# A nanobody against a family 2 glycosyltransferase

A tyrosine stands between a glutamate and a valine on a strand of our target, with helices close by. The target is a family 2 glycosyltransferase from Microcoleaceae, possibly a single domain of it, and the binder is a nanobody.

The target sequence: MPTISVIIPAYNAQKTIQETINSVLNQTFSDFELIVINDGSQDSTLEIVSSISDRRMRVYSYPNAGPQKSRNRGIAQATGEYVSFLDADDLWRADKLEAQLQALQGNSQAAVAYSWTDYINESGQYFGYPCCPGAGG

The starting nanobody: QVQLQESGGGLVQAGGSLRLSCAASAALSNFISVGWYRQAPGKERAAAAAALSDGGTEAADSVKGRFTISRDNAKNTVYLQMNSLKPEDTAVYYCAALTFGPLARRYWGQGTQVTVSS

Predicted starting complex, target first:
């Protein structure tokens, strides 16, 4: 059972999905599963995703139903202690998961991880997608 | 911090029915999802069904049409109605709840055994 499940909902993302997936596979924290939900893409997205070989990665394909349904489908497949979401056109810094996990497990790095998200990369290797920070969710 | 208490497991003949309950220590609105996973002997834990915060549900293909997930918000409880049970449904069934957050955290129940005999 992995520590983190990473969910990527993907629809018509042929131009970005390879680098998005690579930003997850290249994380310094490696105990994760990667779940890609193909939301009925009409372009080369599914072909690209299916060509990537990594034992941590699983691909599920469904008729198009929108990004929220795709997130729900990913959540329903996920087995990790923690779940994180990444849009198919975003990038994570190499230490994104390590920093987030340290922050949630009582490490003092939580505020640093969030404040650096918007400033980390000027070259297009940019940006985790935080979901719903704070209490009461 | 979140506690989940399963009940309703047991021994049932093939073709029979069981209803599992999962009582949460917090309001169900606090969770992105509350659902059921199962682990058959010698197998990996796999998703069975989930109730999502948007009111939707998801179910694994192997149980669609036979298992129905529902919720009672007043009792902070999620139910799994299992019909037309087969021997391959024999497993430990775990309730799991997923909280909101930048890393959404999952909490697990202790599990309840379901055994389906011929």
């Amino acid at each position: 059972m992995p520590t983190i499940s990473v969910i990527i909902p993907a629809y018509n993302a042929q131009k970005t999905i390879q680098e998005t997936i690579n930003s997850v596979l290249n994380q310094t924290f490696s105990d994760f599963e990667l779940i890609v939900i193909n939301d009925g893409s009409q372009d080369s997205t599914l072909e690209i995703v299916s060509s990537i070989s990594d034992r941590r990665m699983r691909v599920y394909s469904y008729p198009n139903a929108g990004p929220q349904k795709s997130r729900n489908r990913g959540i329903a497949q996920a087995t990790g202690e923690y779940v994180s979401f990444l849009d198919a056109d975003d990038l994570w810094r190499a230490d994104k998961l390590e920093a987030q996990l340290q922050a949630l497990q009582g490490n003092s790095q939580a505020a640093v991880a969030y404040s650096w998200t918007d400033y980390i990369n000027e070259s297009g290797q940019y940006f985790g997608y935080p979901c719903c920070p704070g209490a009461g969710g | 911090q979140v506690q989940l208490q399963e009940s309703g497991g047991g021994l049932v003949q093939a073709g029979g029915s069981l209803r599992l309950s999962c009582a949460a220590s917090a309001a169900l609105s606090n969770f992105i999802s509350v659902g059921w996973y199962r682990q058959a002997p010698g197998k990996e834990r796999a998703a069975a069904a989930a109730a999502l915060s948007d009111g939707g549900t998801e179910a694994a293909d192997s149980v669609k049409g036979r298992f129905t997930i529902s919720r009672d918000n007043a009792k902070n409880t999620v139910y799994l109605q299992m019909n037309s049970l087969k021997p391959e449904d024999t497993a430990v069934y775990y309730c799991a709840a997923l909280t909101f957050g930048p890393l959404a955290r999952r909490y697990w129940g202790q599990g309840t055994q379901v055994t389906v005999s011929s």

Every structure here is computed, and every effect on binding is a model's judgment rather than a measurement. Numbering runs sequentially along each chain, not by an antibody scheme.

At the start, the binder's CDR2 lies against the target helix bearing K69, N72 and I75, while CDR3 runs along target E81, Y82 and V83. Each variant mutates the best binder so far, the incumbent, and is compared with it.

## CDR2 and CDR3 along the helix and strand

Where should E58D, in CDR2, rank against the incumbent in predicted binding? Far below it. The glutamate forms a salt bridge with target K69 and packs against R73 and A76, whereas the aspartate only grazes R73. The charge is the same but the side chain is one carbon shorter, so reach is probably what fails in this pose.

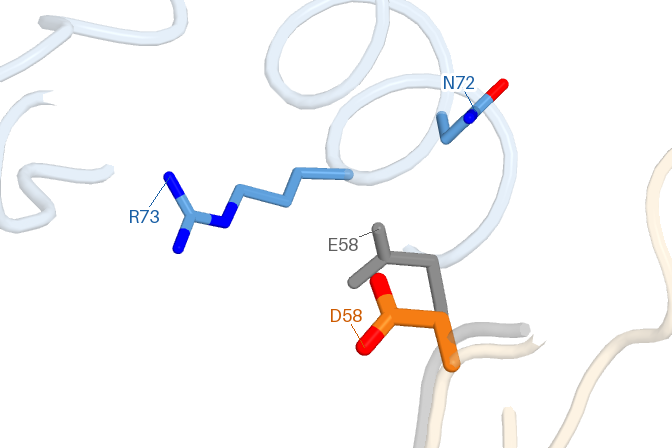
E58D near target N72 and R73, with the old side chain gray (overlaid on the new pose), the new one orange and target residues blue. These views use one predicted model apiece and draw its polar contacts as dashes; the text goes by what most predictions agree on, which may be fewer bonds.

Is R106S, in CDR3, likely to harm binding? Yes, and the predicted harm is large. Arginine donates hydrogen bonds to the backbone of target A78 and G80. Serine keeps the G80 bond and the backbone pairing with E81, but loses A78. It seems too small to offer anything in exchange.

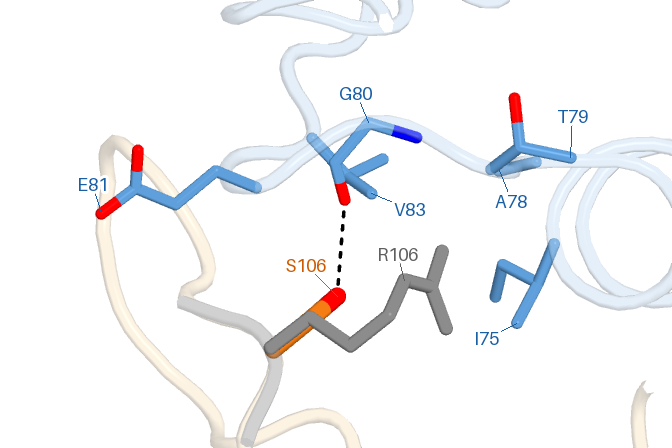
R106S beside target A78, G80 and E81.

Would L52M in CDR2, together with R105S in CDR3, leave binding unaffected? Essentially yes, the model says. Methionine keeps the leucine's packing on target N72 and I75 and adds A76, while serine rests against target Y82 as arginine does. With those contacts preserved, the pair appears tolerated, but the incumbent stays.

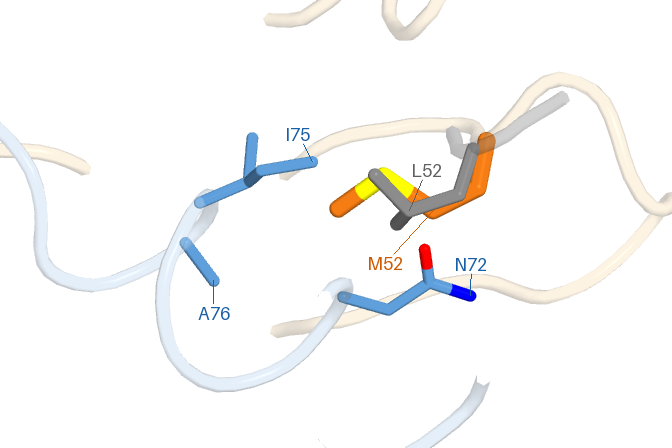
L52M near target N72, I75 and A76, with the old binder overlaid on the new pose.

## The middle of CDR3

Is L98I an upgrade for binding? No, it is predicted to be a steep downgrade. Leucine spans target I75 on the helix and V83 on the strand, while isoleucine holds only V83. The two are equally large and both hydrophobic, so shape is the likely issue: isoleucine branches closer to the backbone.

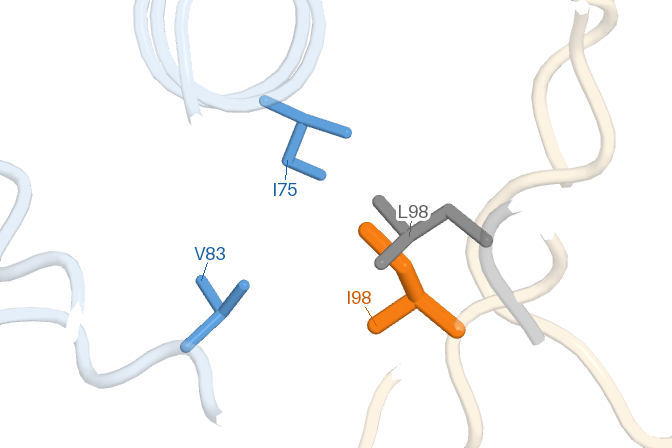
L98I with target I75 and V83.

Do G101S and R105I, both in CDR3, improve, impair or maintain binding? They likely impair it severely. In the incumbent, G101 has no steady target contact and R105 lies against target Y82; the variant cannot be placed with confidence. The loop may need glycine's flexibility, or may accommodate isoleucine poorly, but we cannot separate the two.

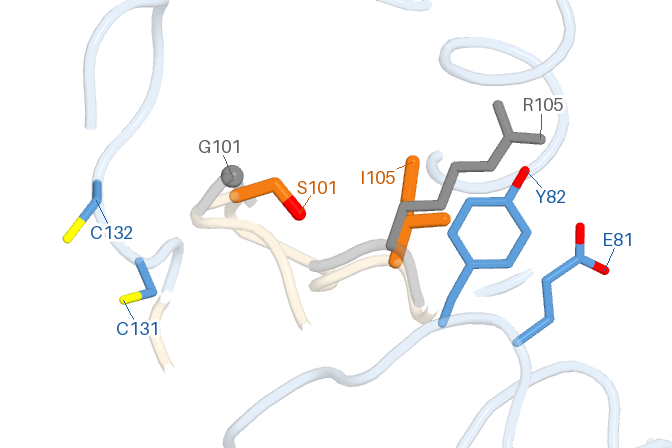
G101S and R105I, overlaid on the earlier pose, near target E81, Y82, C131 and C132.

How should L98Y rank in modelled binding? Far below the incumbent. Where leucine packs between target I75 and V83, tyrosine leaves the model without a reliable pose. A rigid ring with a polar tip may not fit there, which again suggests that this position depends on leucine's shape.

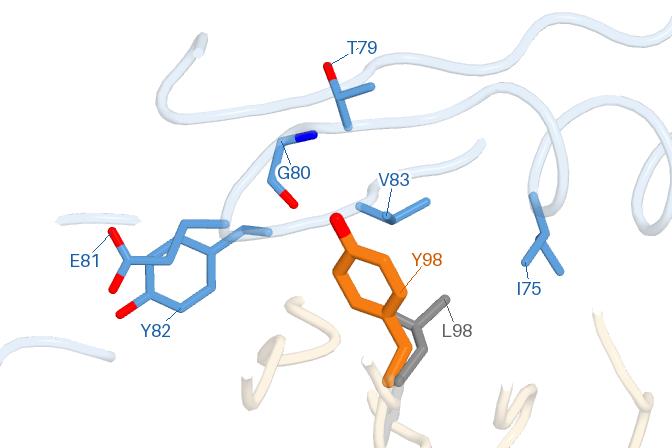
L98Y, overlaid on the earlier pose, near target I75, Y82 and V83.

Should we expect L103H to hurt binding? Yes, badly. This CDR3 leucine nestles among target I4, Y82, Q100, L101 and L104, a largely hydrophobic pocket. Histidine merely brushes target V112, the pose shifts, and the binder's A104 loses its backbone bond to target V83. A polar ring probably cannot settle in the pocket, and the neighboring contacts suffer with it.

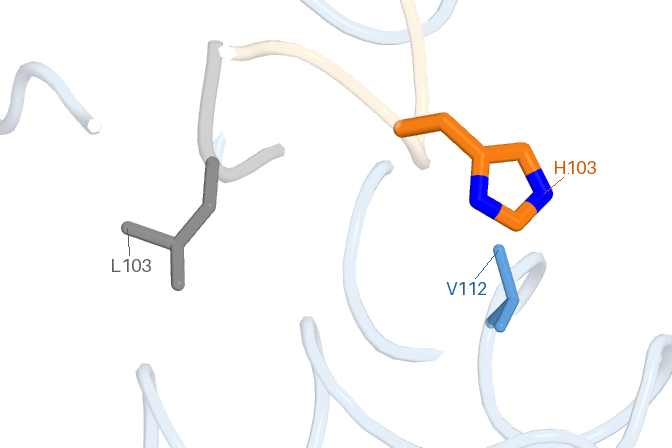
L103H near target V112, with the old binder overlaid on the new pose.

## The helix face and its adjoining loop

Is it true that I32E, in CDR1, leaves binding unchanged? No, predicted binding rises. Isoleucine makes only glancing contact with target I75. Glutamate packs against it and forms a salt bridge with target R71, while the binder's P102 gains a backbone hydrogen bond to target S84. Placing an acid within reach of an arginine plausibly explains the gain. I32E is carried forward.

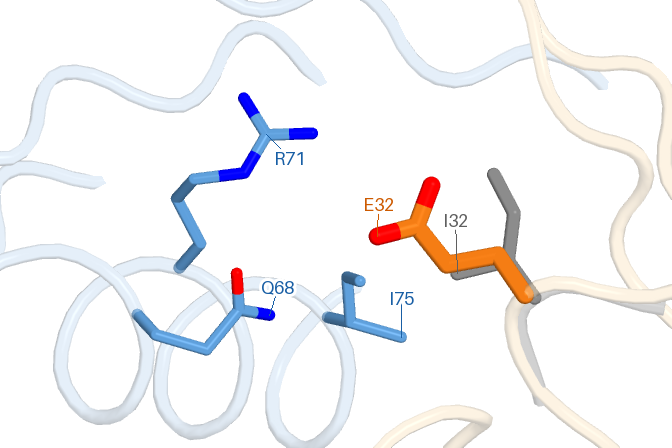
I32E with target Q68, R71 and I75.

Is R106I an upgrade on this new incumbent? Yes, by the model's estimate. Isoleucine gives up arginine's hydrogen bonds to target A78 and G80, keeps the backbone pairing with E81, and adds packing on V83. The pose shifts: framework Y37 trades its bond to target A78 for packing on I75 and A76, and framework R45 bonds to the backbone of A76. Unlike serine, isoleucine seems to replace the lost polar contact with a useful hydrophobic one. R106I is kept.

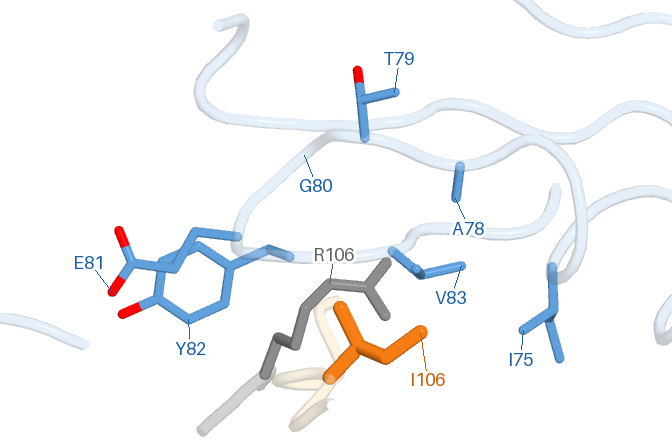
R106I among target A78, G80, E81 and V83.

Does L52H, in CDR2, improve, impair or maintain binding? It likely impairs it greatly. Leucine now rests on target Q68, whereas histidine lies against N72 and I75 in a shifted pose. The binder's E58 regains its salt bridge with target K69, but Y37 loses its packing on target I75, and R45 its bonds to A76 and Q77. The ring may unseat the framework in a way that a flexible hydrophobic chain does not.

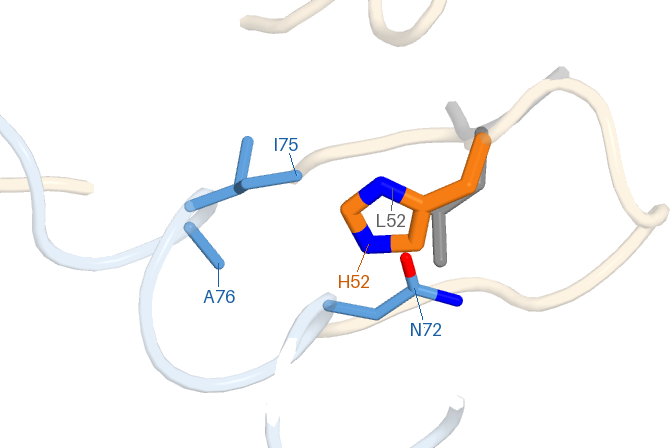
L52H near target N72, I75 and A76, with the old binder overlaid on the new pose.

## CDR3 against the target strand

Where does A50G in CDR2, paired with A104W in CDR3, rank in predicted binding? Far below the incumbent. Glycine loses alanine's faint contact with target N72. Tryptophan keeps the backbone bond to target V83 and packs on V83, S84 and F85. However, the pose shifts, and binder A47 parts from target N72, as does binder P102 from S84. Tryptophan may be too bulky or glycine may loosen CDR2; either way, added contact does not guarantee a better design.

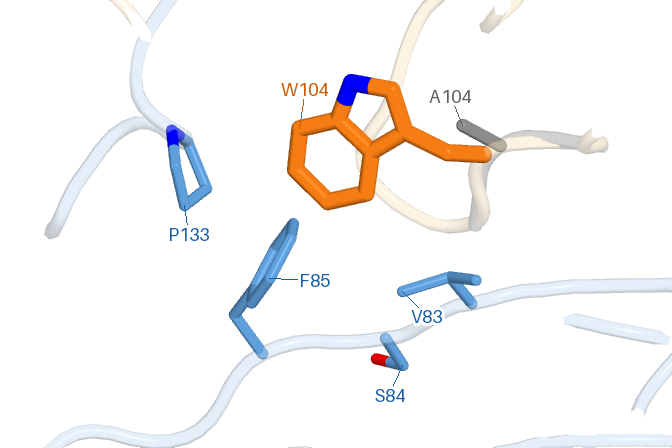
A104W near target V83, S84 and F85, with the old binder overlaid on the new pose.

Are A104G and I106T together likely to be harmful? Yes, predicted binding falls. Glycine retains the backbone bond to target V83. Threonine retains the pairing with target E81 and bonds to G80, but no longer packs on V83. As the pose shifts, the binder's Y37 returns to target A78 and R45 lets go of A76. This resembles an undoing of R106I, although a more flexible backbone at 104 could contribute.

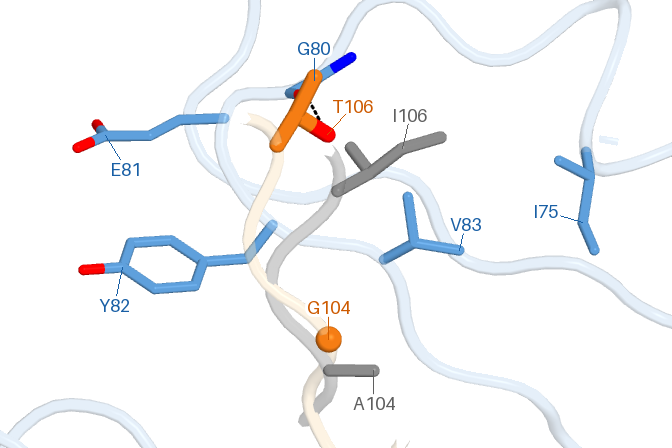
A104G and I106T along target G80, E81, Y82 and V83.

Would P102G leave binding unaffected? Yes, it is predicted to make essentially no difference. Proline and glycine both form a backbone hydrogen bond to target S84. That contact needs no side chain, which probably explains why the ring is dispensable. The incumbent stays.

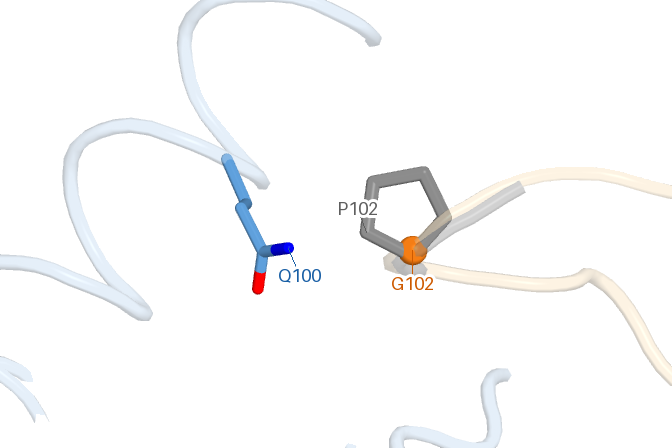
P102G near target Q100.

Is F100L with A104H, both in CDR3, an upgrade? Yes, the pair is predicted to bind better. Neither phenylalanine nor leucine at binder position 100 has a steady target contact. Histidine keeps alanine's backbone bond to target V83 and adds packing on V83 and F85. A ring smaller than tryptophan's may suit this surface, but F100L could also help by shaping the loop, so the credit belongs to the pair. Both are carried forward.

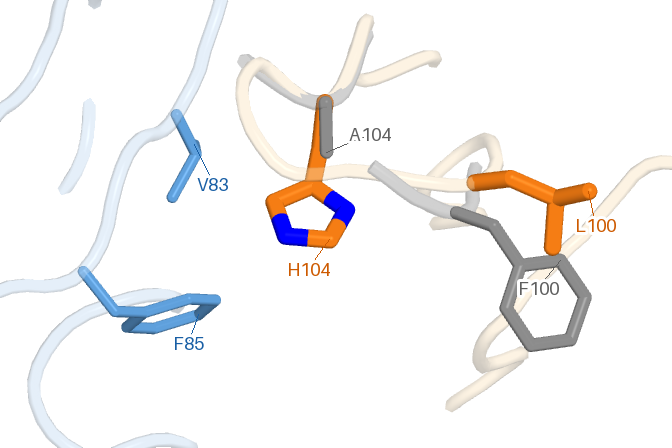
F100L and A104H, with target V83 and F85.

Will P102Y improve, impair or maintain binding? It likely maintains it. Proline now only skims target V83, S84 and Q100, and tyrosine does the same with an added light touch on A135. With glycine also tolerated, this side chain seems to matter little. The incumbent is unchanged.

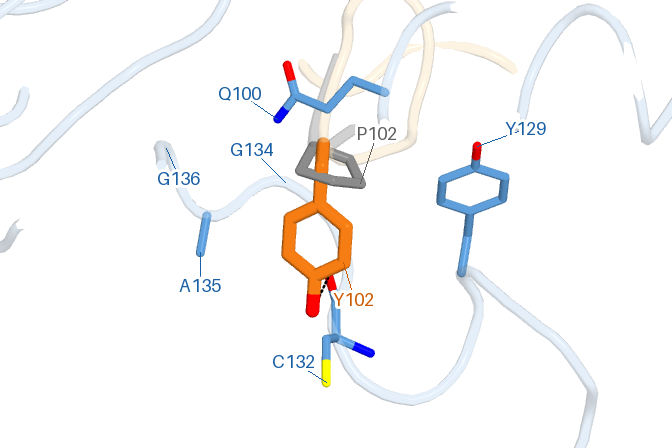
P102Y near target Q100, Y129 and A135.

## The CDR3 leucines

How should L98G with L103M rank in predicted binding? Far below the incumbent. L98 now packs on target I75, V83 and F85, and L103 fills the pocket beside target Y82; the variant has no dependable pose. Glycine removes a side chain altogether, and methionine swaps a branched one for a linear one. Either could be responsible, so we cannot judge methionine alone.

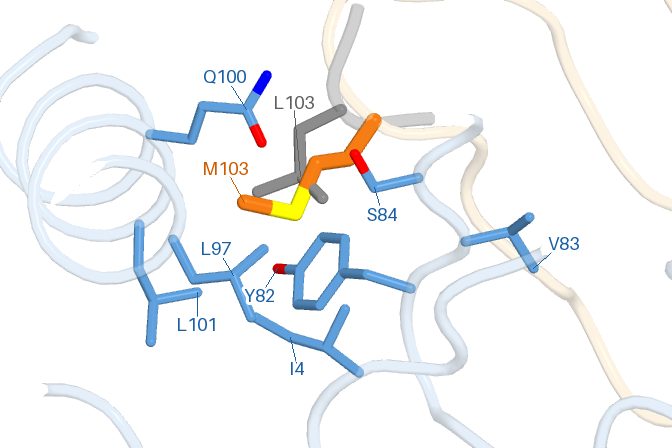
L103M among target I4, Y82, Q100 and L101.

Is L103F likely to harm binding? Yes, the predicted loss is large. Phenylalanine keeps target Y82, Q100 and L104 and picks up V83 and S84, but loses leucine's contacts with I4 and L101. The pose shifts, and the binder's Y37 and R45 lose contacts on the target helix. Hydrophobicity alone seems insufficient, since a flat ring apparently cannot sit where leucine does.

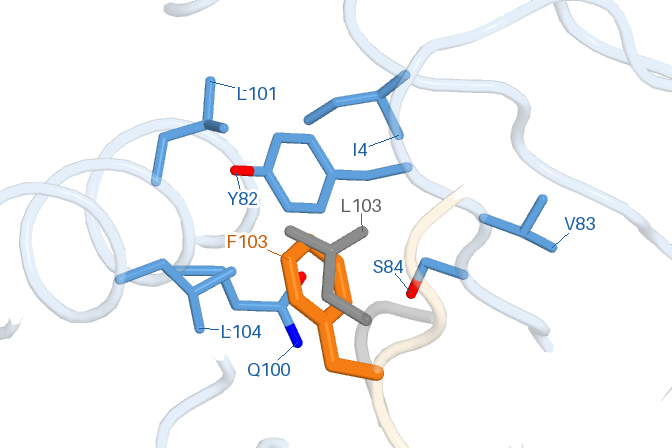
L103F among target I4, Y82, V83, Q100, L101 and L104.

## The whole interface

The best design carries I32E, F100L, A104H and R106I. It is predicted to bind far better than the starting nanobody, with a confidently modelled interface.

Its sequence: QVQLQESGGGLVQAGGSLRLSCAASAALSNFESVGWYRQAPGKERAAAAAALSDGGTEAADSVKGRFTISRDNAKNTVYLQMNSLKPEDTAVYYCAALTLGPLHRIYWGQGTQVTVSS

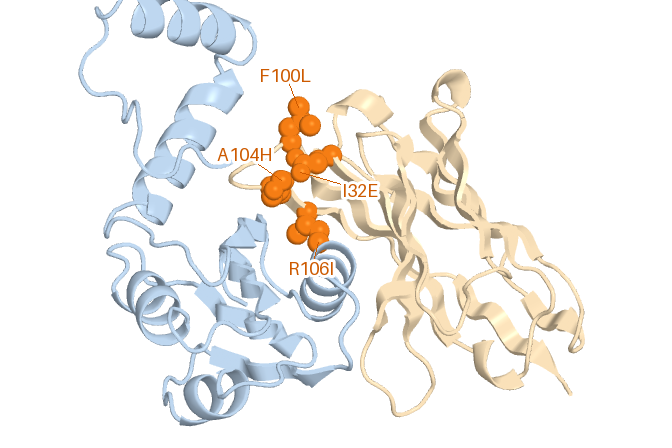
The final complex, with the target pale blue, the binder pale orange and side chains that differ from the start as orange spheres.

What does this target want from a binder? The predictions favor leucine at binder position 103, in the pocket of target I4, Y82, Q100, L101 and L104, and leucine at 98, across target I75, V83 and F85. Every variant replacing either fares far worse. Between binder positions 104 and 106 and target V83 and E81, they favor backbone pairing reinforced by side-chain packing: isoleucine at 106, and histidine at 104, tested only alongside F100L. Binder position 102 is permissive.

Along the target helix, the favored pose has framework Y37 packed on I75 and A76, and R45 bonded to the backbone from A76 to A78. Acidic side chains suit the basic residues here, though partners change with the pose. Glutamate at 32 earns its place with a bridge to target R71 that is not a steady contact in the final model, and binder D61 takes over target K69 from E58.

The predictions argue against shortening E58, at least in the starting pose, against small polar residues at 106, and against rings at 98, 103 or, in the case of histidine, 52. They also warn against gaining a local contact at the cost of the framework's hold on the helix.